Q: The target is RNA polymerase subunit sigma-70: MTLQELSEHYQLRAQLEKDEDILYNLRMAAIPSAHPLDGMPRAPGVSDKVGALAIAIVDMEERISYLKERIAQQEGKISAWISTIENDQTRQIFRMRFIGCLTWAEVAQVIGGRNTENGVKSVCYRYLGASPDGCGGE

The starting nanobody is: QVQLVESGGGLVQAGGSLRLSCAASGIPFSALSFAWYRQDPGKQRALVARIYRLGSTDYDDSVKGRFTISRDNAKNTVHLQMNSLKPEDTAVYYCNARYLSRYEEYWGQGTQVTVSS

The two are predicted to dock like this:
């Protein structure tokens, strides 16, 4: 498991929240509020707007369904990988950060003691193997 | 009963700063996404900034770099830090909350922000 893979998962979850918000806006805009009265000439723009919103809603619903499926698959992979971590505190930090999506500050608060935001972040980056490259021998 | 109460509005000179606050009660705070909207006379409310449950944010292009939305889950409050204010920022600002999984939306009563030149 790489930092890139964990970061992509977090970004997909963040994108899902944004897309759900967009879907809400599209649905609210599609609610009839001022329609022409029965039997009167129709403005083509009003009819085209409602049709365009319906298409946009379906497209967004499909995108959200795809994101949810992708997120569930990634959560399964990440959860299985986290379960291989032997150190209990390291495993809890990864679970809180990358499954629970807590901020580093929130993770430090939950772990407690002398743990700091930077400290818990360093634990994760070190475990992911900032590769021991012999070039930095200081 | 869900309530959103805004505060922190007022009169400020151009170039100044204001900090708007929104206190939420009557619903689990962590379940909500929040936004600040503005309303100009005779216009629809327009999004200024939004903060999602996971902490990601979106801003209108006109306020990027000047305004910062934040949330304090421990205090059940949302803030809008408004820096480098311009007369064009004059409007009524509304706190908005959405419970997206239930398709519910809540509004505050609004707070006036007036920026004089």
């Amino acid at each position: 498991m790489t930092l890139q893979e964990l970061s992509e998962h977090y970004q997909l979850r963040a994108q899902l929240e944004k897309d759900e918000d967009i879907l809400y806006n599209l649905r609210m805009a599609a609610i009839p509020s001022a329609h022409p009265l029965d039997g009167m000439p129709r403005a083509p723009g009003v009819s085209d707007k409602v049709g365009a919103l319906a298409i946009a809603i379906v497209d967004m619903e499909e995108r959200i369904s795809y994101l949810k499926e992708r997120i569930a698959q990634q959560e399964g992979k990440i959860s299985a990988w986290i379960s291989t971590i032997e150190n209990d505190q390291t495993r809890q930090i990864f679970r809180m950060r990358f499954i629970g999506c807590l901020t580093w500050a929130e993770v430090a608060q939950v772990i407690g003691g002398r743990n700091t935001e930077n400290g818990v972040k360093s634990v994760c980056y070190r475990y992911l193997g900032a590769s021991p490259d012999g070039c930095g021998g200081e | 009963q869900v309530q959103l109460v805004e505060s922190g509005g007022g009169l400020v000179q151009a170039g100044g700063s204001l900090r708007l606050s929104c206190a939420a009660s009557g619903i689990p705070f962590s379940a909500l996404s929040f936004a600040w909207y503005r309303q100009d006379p005779g216009k629809q409310r327009a999004l200024v900034a939004r903060i999602y449950r996971l902490g990601s944010t979106d801003y209108d292009d006109s306020v990027k770099g000047r305004f910062t939305i934040s949330r304090d889950n421990a205090k059940n409050t949302v803030h809008l830090q408004m820096n480098s204010l311009k007369p064009e920022d004059t409007a009524v600002y509304y706190c908005n909350a959405r419970y997206l999984s239930r398709y519910e939306e809540y509004w505050g009563q609004g707070t006036q922000v007036t920026v004089s030149s």

A: All structures and binding effects here are computed, not measured, and may be mistaken.

Q: Binder S33, numbered sequentially along the chain, lies in CDR1 and has no stable target contact. How does S33→I affect affinity?

A: No discernible effect is predicted, so the starting sequence remains the working design. I33 grazes target E17 and the binder shifts. New contacts, including a hydrogen bond from binder Y52 to target D21, may offset losses such as binder R50's salt bridge to D21.

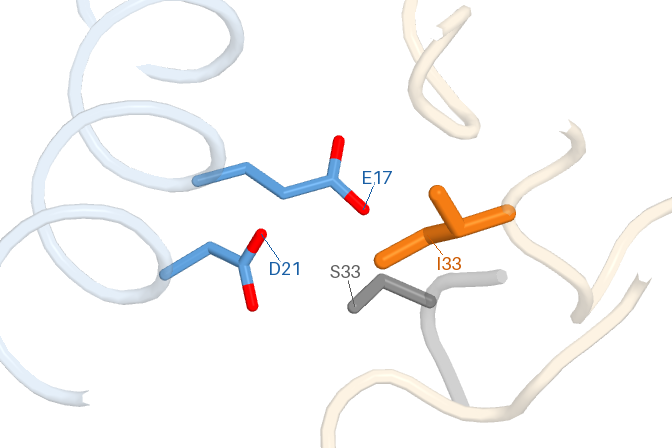
S33→I near target E17 and D21, with the old side chain gray, the new one orange and target residues blue. Only one of the repeated predictions is pictured each time, with dashes for its possible hydrogen bonds; the description keeps to bonds found in a majority of the models.

Q: Binder D58, in CDR2, forms a salt bridge with target K18. Does D58→W reduce binding?

A: Yes, predicted binding falls sharply, and no reliable binding position emerges. Tryptophan cannot replace the charge pairing, and its bulk may add to the cost.

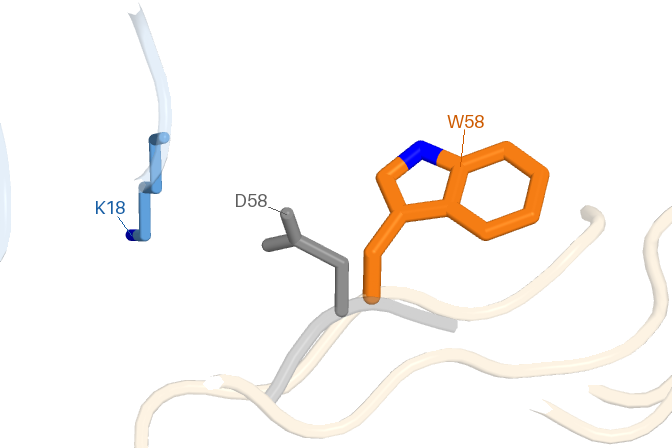
D58→W beside target K18.

Q: In CDR2, Y52 rests against target E17, K18 and D21. Binder L54 contacts target R13, E17 and C101, with backbone hydrogen bonds to Y10 and E17. Is binding lower or higher after Y52→D and L54→I, plus D58→Y at the K18 bridge?

A: Much lower, by prediction, with no dependable placement. Aspartate beside two target acids could be repelled, although the lost bridge may matter too.

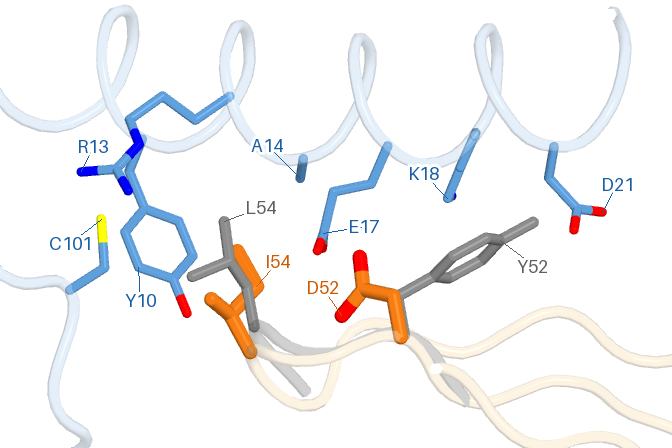
L54→I and Y52→D overlaid on the earlier pose, near target Y10, E17, K18 and D21.

Q: In CDR3, R98 pairs with target D21, contacts Y24 and hydrogen-bonds to N25. Binder S33 and Y99 make no lasting contact. Does the mutant with S33→I, R98→K and Y99→N hold on more tightly?

A: Seemingly yes, as modelled, and it becomes the working design. K98 keeps all three of arginine's interactions, while I33 brushes target E17 and N99 brushes target Y24. These contacts don't readily explain the gain, and no single mutation can take the credit.

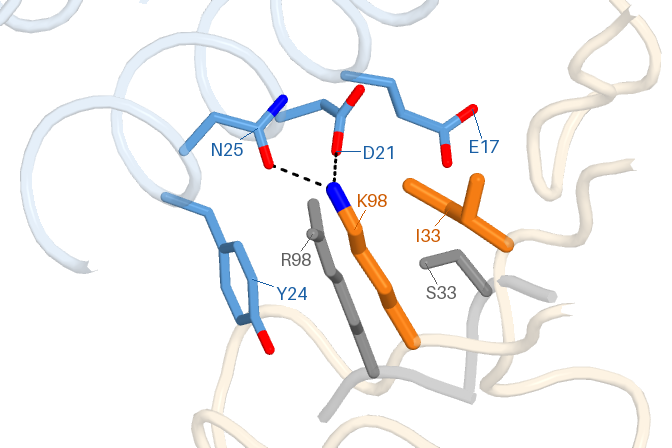
R98→K and S33→I with target E17, D21, Y24 and N25.

Q: Binder I33 grazes target E17, L54 now lies against target Y10, R13 and E17, and D58 pairs with target K18. What is the impact of I33→S, L54→F and D58→E?

A: Computed binding strength drops steeply, and the binder's position is uncertain. Glutamate preserves the charge, so its extra length, the larger phenylalanine or the loss of isoleucine could be responsible.

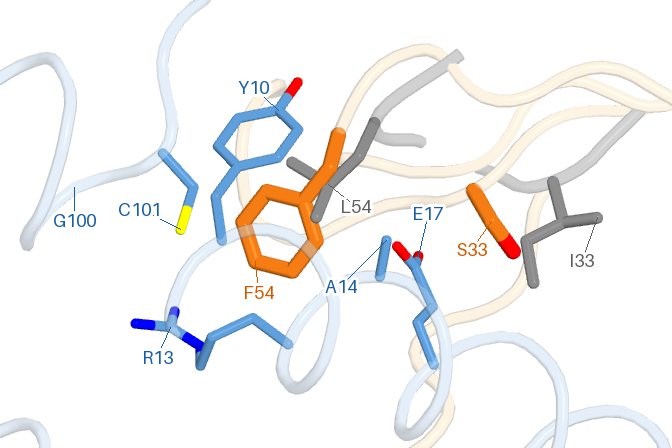
L54→F and I33→S with target Y10, R13, E17 and C101.

Q: In CDR3, L100 sits against target E20, D21 and Y24, while Y103 contacts target Y24 and R27, hydrogen-bonding to the latter. Evaluate L100→F and Y103→R, together with L54→F beside target E17.

A: Predicted affinity decreases greatly, with no trustworthy arrangement of the complex. Arginine could repel target R27, and either phenylalanine might crowd a space that suits leucine.

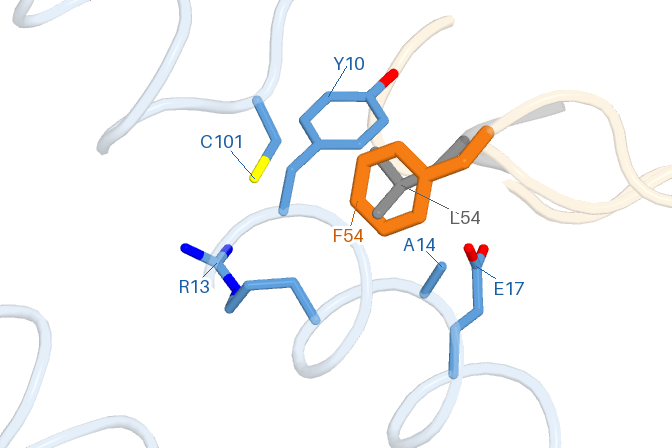
L54→F, one of this mutant's changes, near target Y10, R13, E17 and C101.

Q: In CDR2, G55 skims target Y10 and T57 skims target K18. Do G55→A and T57→W, with L100→A at the contact with target E20, D21 and Y24, reduce binding?

A: Yes, predicted binding is far weaker. A55 gains a backbone hydrogen bond to target E17, but W57 finds no steady partner and A100 scarcely reaches leucine's neighbours. The binder shifts, and its R53 loses a salt bridge to target E17. Reduced packing against the target helix plausibly contributes.

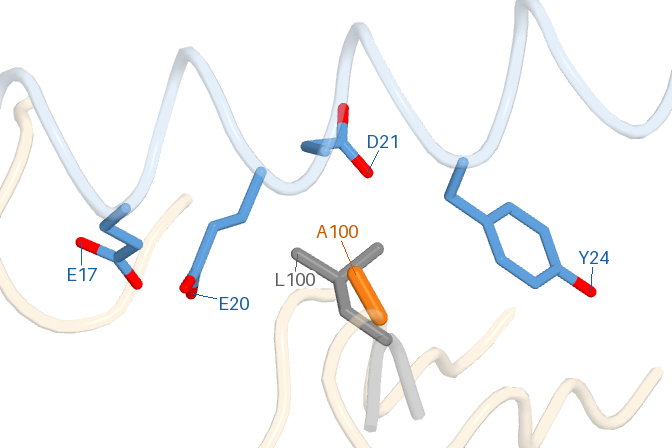
L100→A with target E17, E20, D21 and Y24.

Q: Binder R50, in CDR2, lies against target D21 and forms a salt bridge with it. Is binding lower or higher after R50→I?

A: Much lower in the prediction, which cannot place the binder reliably. A branched hydrocarbon is probably a poor substitute for a positive charge beside aspartate.

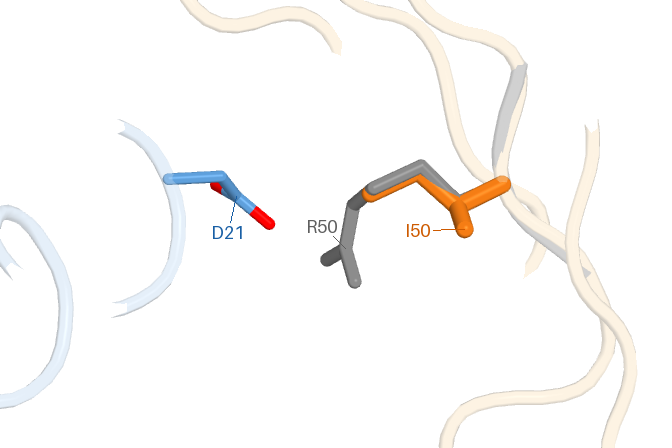
R50→I overlaid on the earlier pose, beside target D21.

Q: Binder L54 contacts target Y10, R13 and E17, G55 skims target Y10, and D58 bridges to target K18. Does the mutant with L54→F, G55→Y and D58→S hold on more tightly?

A: Seemingly not; its modelled grip loosens. F54 retains the backbone hydrogen bonds, and Y55 reaches target T103 and E106, hydrogen-bonding to the latter. However, S58 loses the salt bridge. That loss, or phenylalanine's fit, may outweigh the additions.

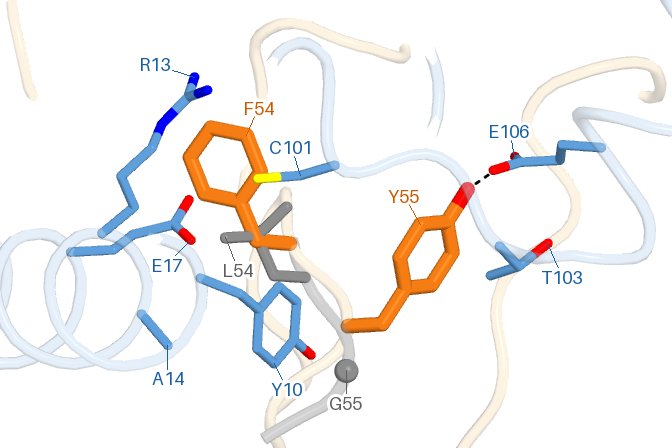
L54→F and G55→Y with target Y10, E17, C101, T103 and E106.

Q: Binder G55 lightly touches target Y10, as S56 does target Y10, A14 and K18. Binder Y103 engages target Y24 and R27. What is the impact of G55→H, S56→T and Y103→N?

A: Predicted binding strength increases, making this the working design. H55 meets target T103 and hydrogen-bonds to E106, while T56 hydrogen-bonds to target Y10 and rests against K18. N103 only grazes target Y24, so the CDR2 gains probably outweigh a CDR3 loss.

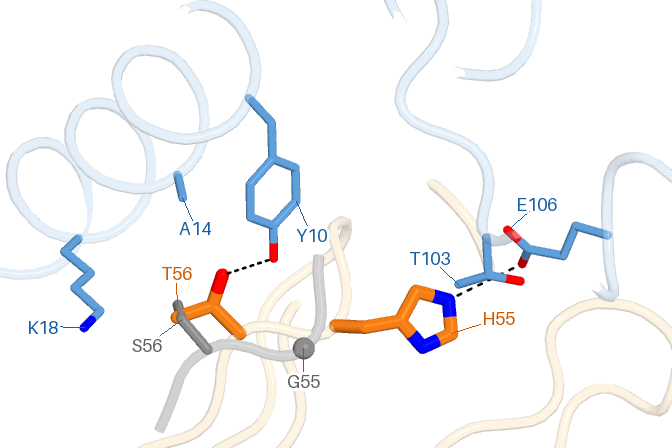
S56→T and G55→H with target Y10, A14, K18, T103 and E106.

Q: Given that light contact between binder N103 and target Y24, how does N103→Y affect affinity?

A: Predicted affinity increases, and the working design takes the mutation. Tyrosine again lies against target Y24 and R27 and hydrogen-bonds to R27, while binder I33 settles against target D21. The ring and hydroxyl likely supply surface and reach that asparagine lacks.

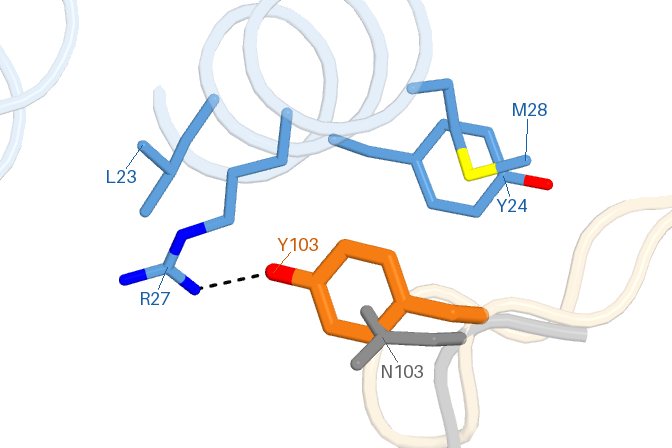
N103→Y with target L23, Y24, R27 and M28.

Q: Binder R50 still pairs with target D21. Does R50→S reduce binding?

A: Yes, it reduces computed binding. Serine makes no stable target contact, presumably because it is short and uncharged. As with isoleucine, losing the salt bridge is the likely cost.

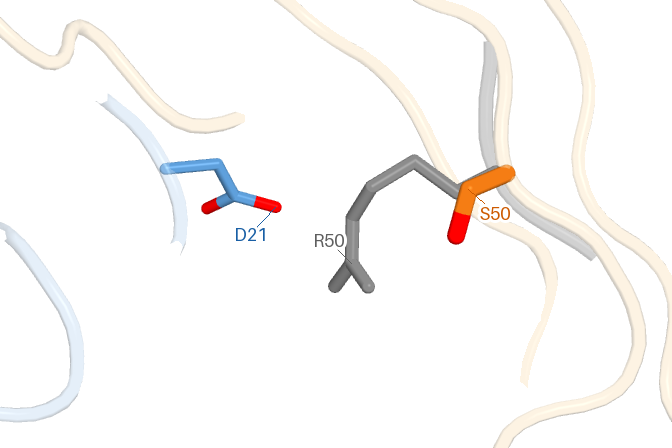
R50→S beside target D21.

Q: Binder I33 contacts target D21. Binder R53 holds target E17 by a salt bridge and a backbone hydrogen bond, and L54 nestles among target Y10, R13, E17 and C101. Is binding lower or higher after I33→K, R53→E and L54→R?

A: It is expected to be much lower, and no convincing pose appears. E53 would face target E17, and R54 would approach target R13, so repulsion between like charges is plausible.

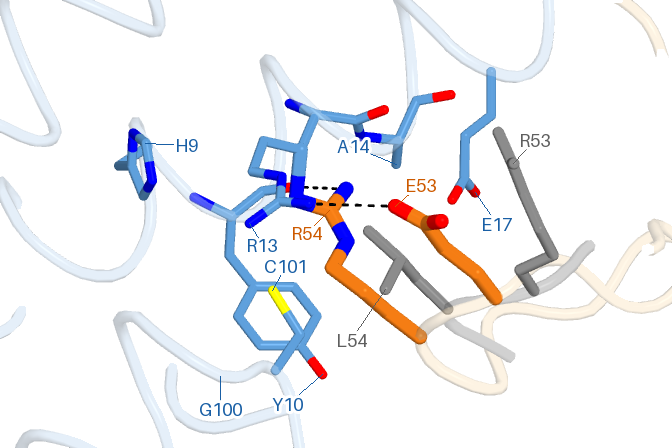
L54→R and R53→E with target Y10, R13, E17 and C101.

Q: With binder L54 among those same target residues, does the single L54→F mutant hold on more tightly?

A: Seemingly not; its predicted grip loosens. F54 keeps the backbone hydrogen bond to target Y10, but loses the one to E17 and the packing against Y10. The rigid ring apparently fits less well than leucine, which may also have hurt the earlier mutants carrying it.

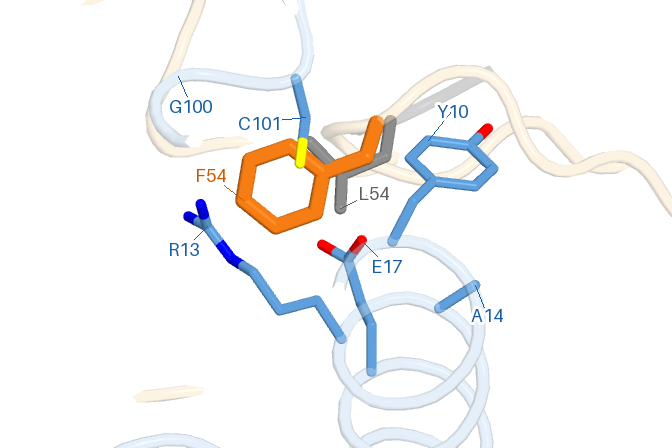
L54→F with target Y10, R13, A14, E17 and C101.

Q: Binder R50 bridges to target D21, Y52 covers target E17, K18 and D21 and hydrogen-bonds to the last, and L54 also contacts target E17. What is the impact of R50→Y, Y52→H and L54→E?

A: Modelled binding strength decreases greatly, leaving the placement unresolved. Removing a positive charge and adding a negative one probably suits this acidic patch poorly, though the individual effects cannot be separated.

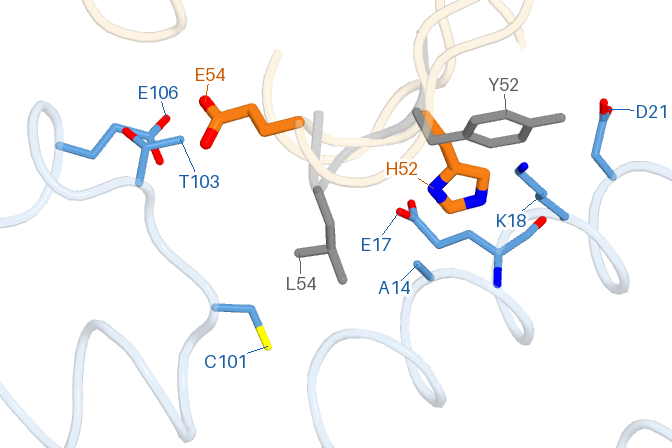
L54→E and Y52→H overlaid on the earlier pose, near target E17, K18, D21 and C101.

Q: Binder R50 and K98 both pair with target D21, and L100 lies against target E20, D21 and Y24. Evaluate R50→Y, K98→H and L100→K.

A: Predicted affinity decreases sharply. Y50 hydrogen-bonds to target D21, H98 hardly reaches it, and K100 forms a salt bridge with target E20. Binder I33 and L54 also lose packing. The new bridge apparently cannot compensate for those lost at D21 and the looser fit.

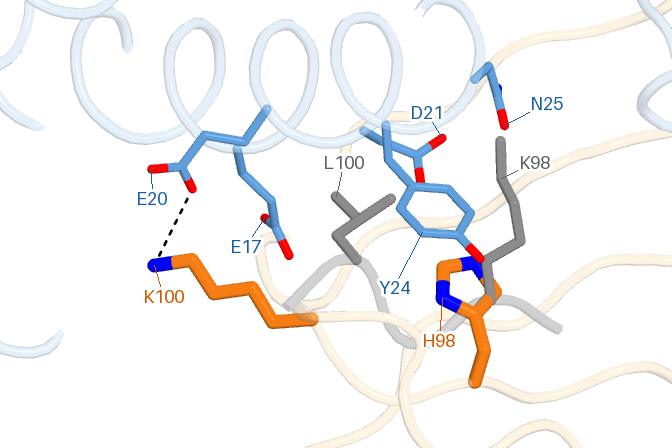
L100→K and K98→H with target E20, D21, Y24 and N25.

Q: Which design comes out best overall?

A: The working design carrying S33→I, G55→H, S56→T, R98→K and Y99→N, with Y103 restored. Its modelled interface is confident, and it is predicted to bind far better than the start: QVQLVESGGGLVQAGGSLRLSCAASGIPFSALIFAWYRQDPGKQRALVARIYRLHTTDYDDSVKGRFTISRDNAKNTVHLQMNSLKPEDTAVYYCNAKNLSRYEEYWGQGTQVTVSS

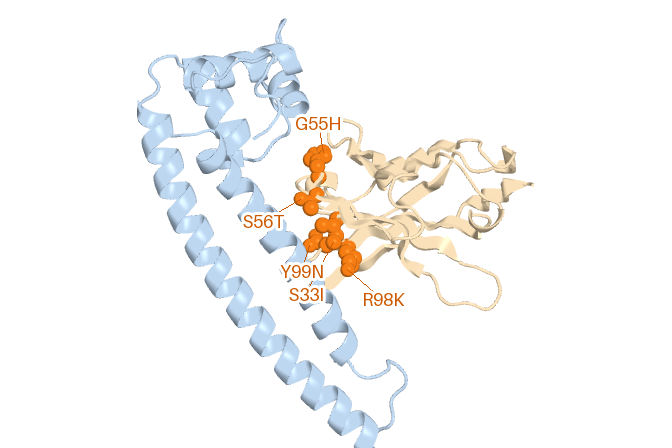
The final complex, with the target pale blue, the binder pale orange and side chains that differ from the start as orange spheres.

Q: What does this target want from a binder?

A: The predictions favor complementary charges along a target helix: binder R50 and K98 for target D21, R53 for target E17, and D58 for target K18. Around these, they favor well-fitted packing from binder Y52, leucines at 54 and 100, and Y103 against target Y24 and R27.

They also favor hydrogen-bonding side chains at binder 55 and 56, reaching target E106 and Y10, although H55 and T56 are supported only as a pair. Likewise, binder I33, K98 and N99 are supported only as a group.

The predictions argue most directly against removing the charge at binder 50, or placing phenylalanine at 54, tryptophan at 58 or asparagine at 103. Combined mutants also suggest avoiding acids near target E17 and D21, and not trading an existing salt bridge for extra contacts elsewhere.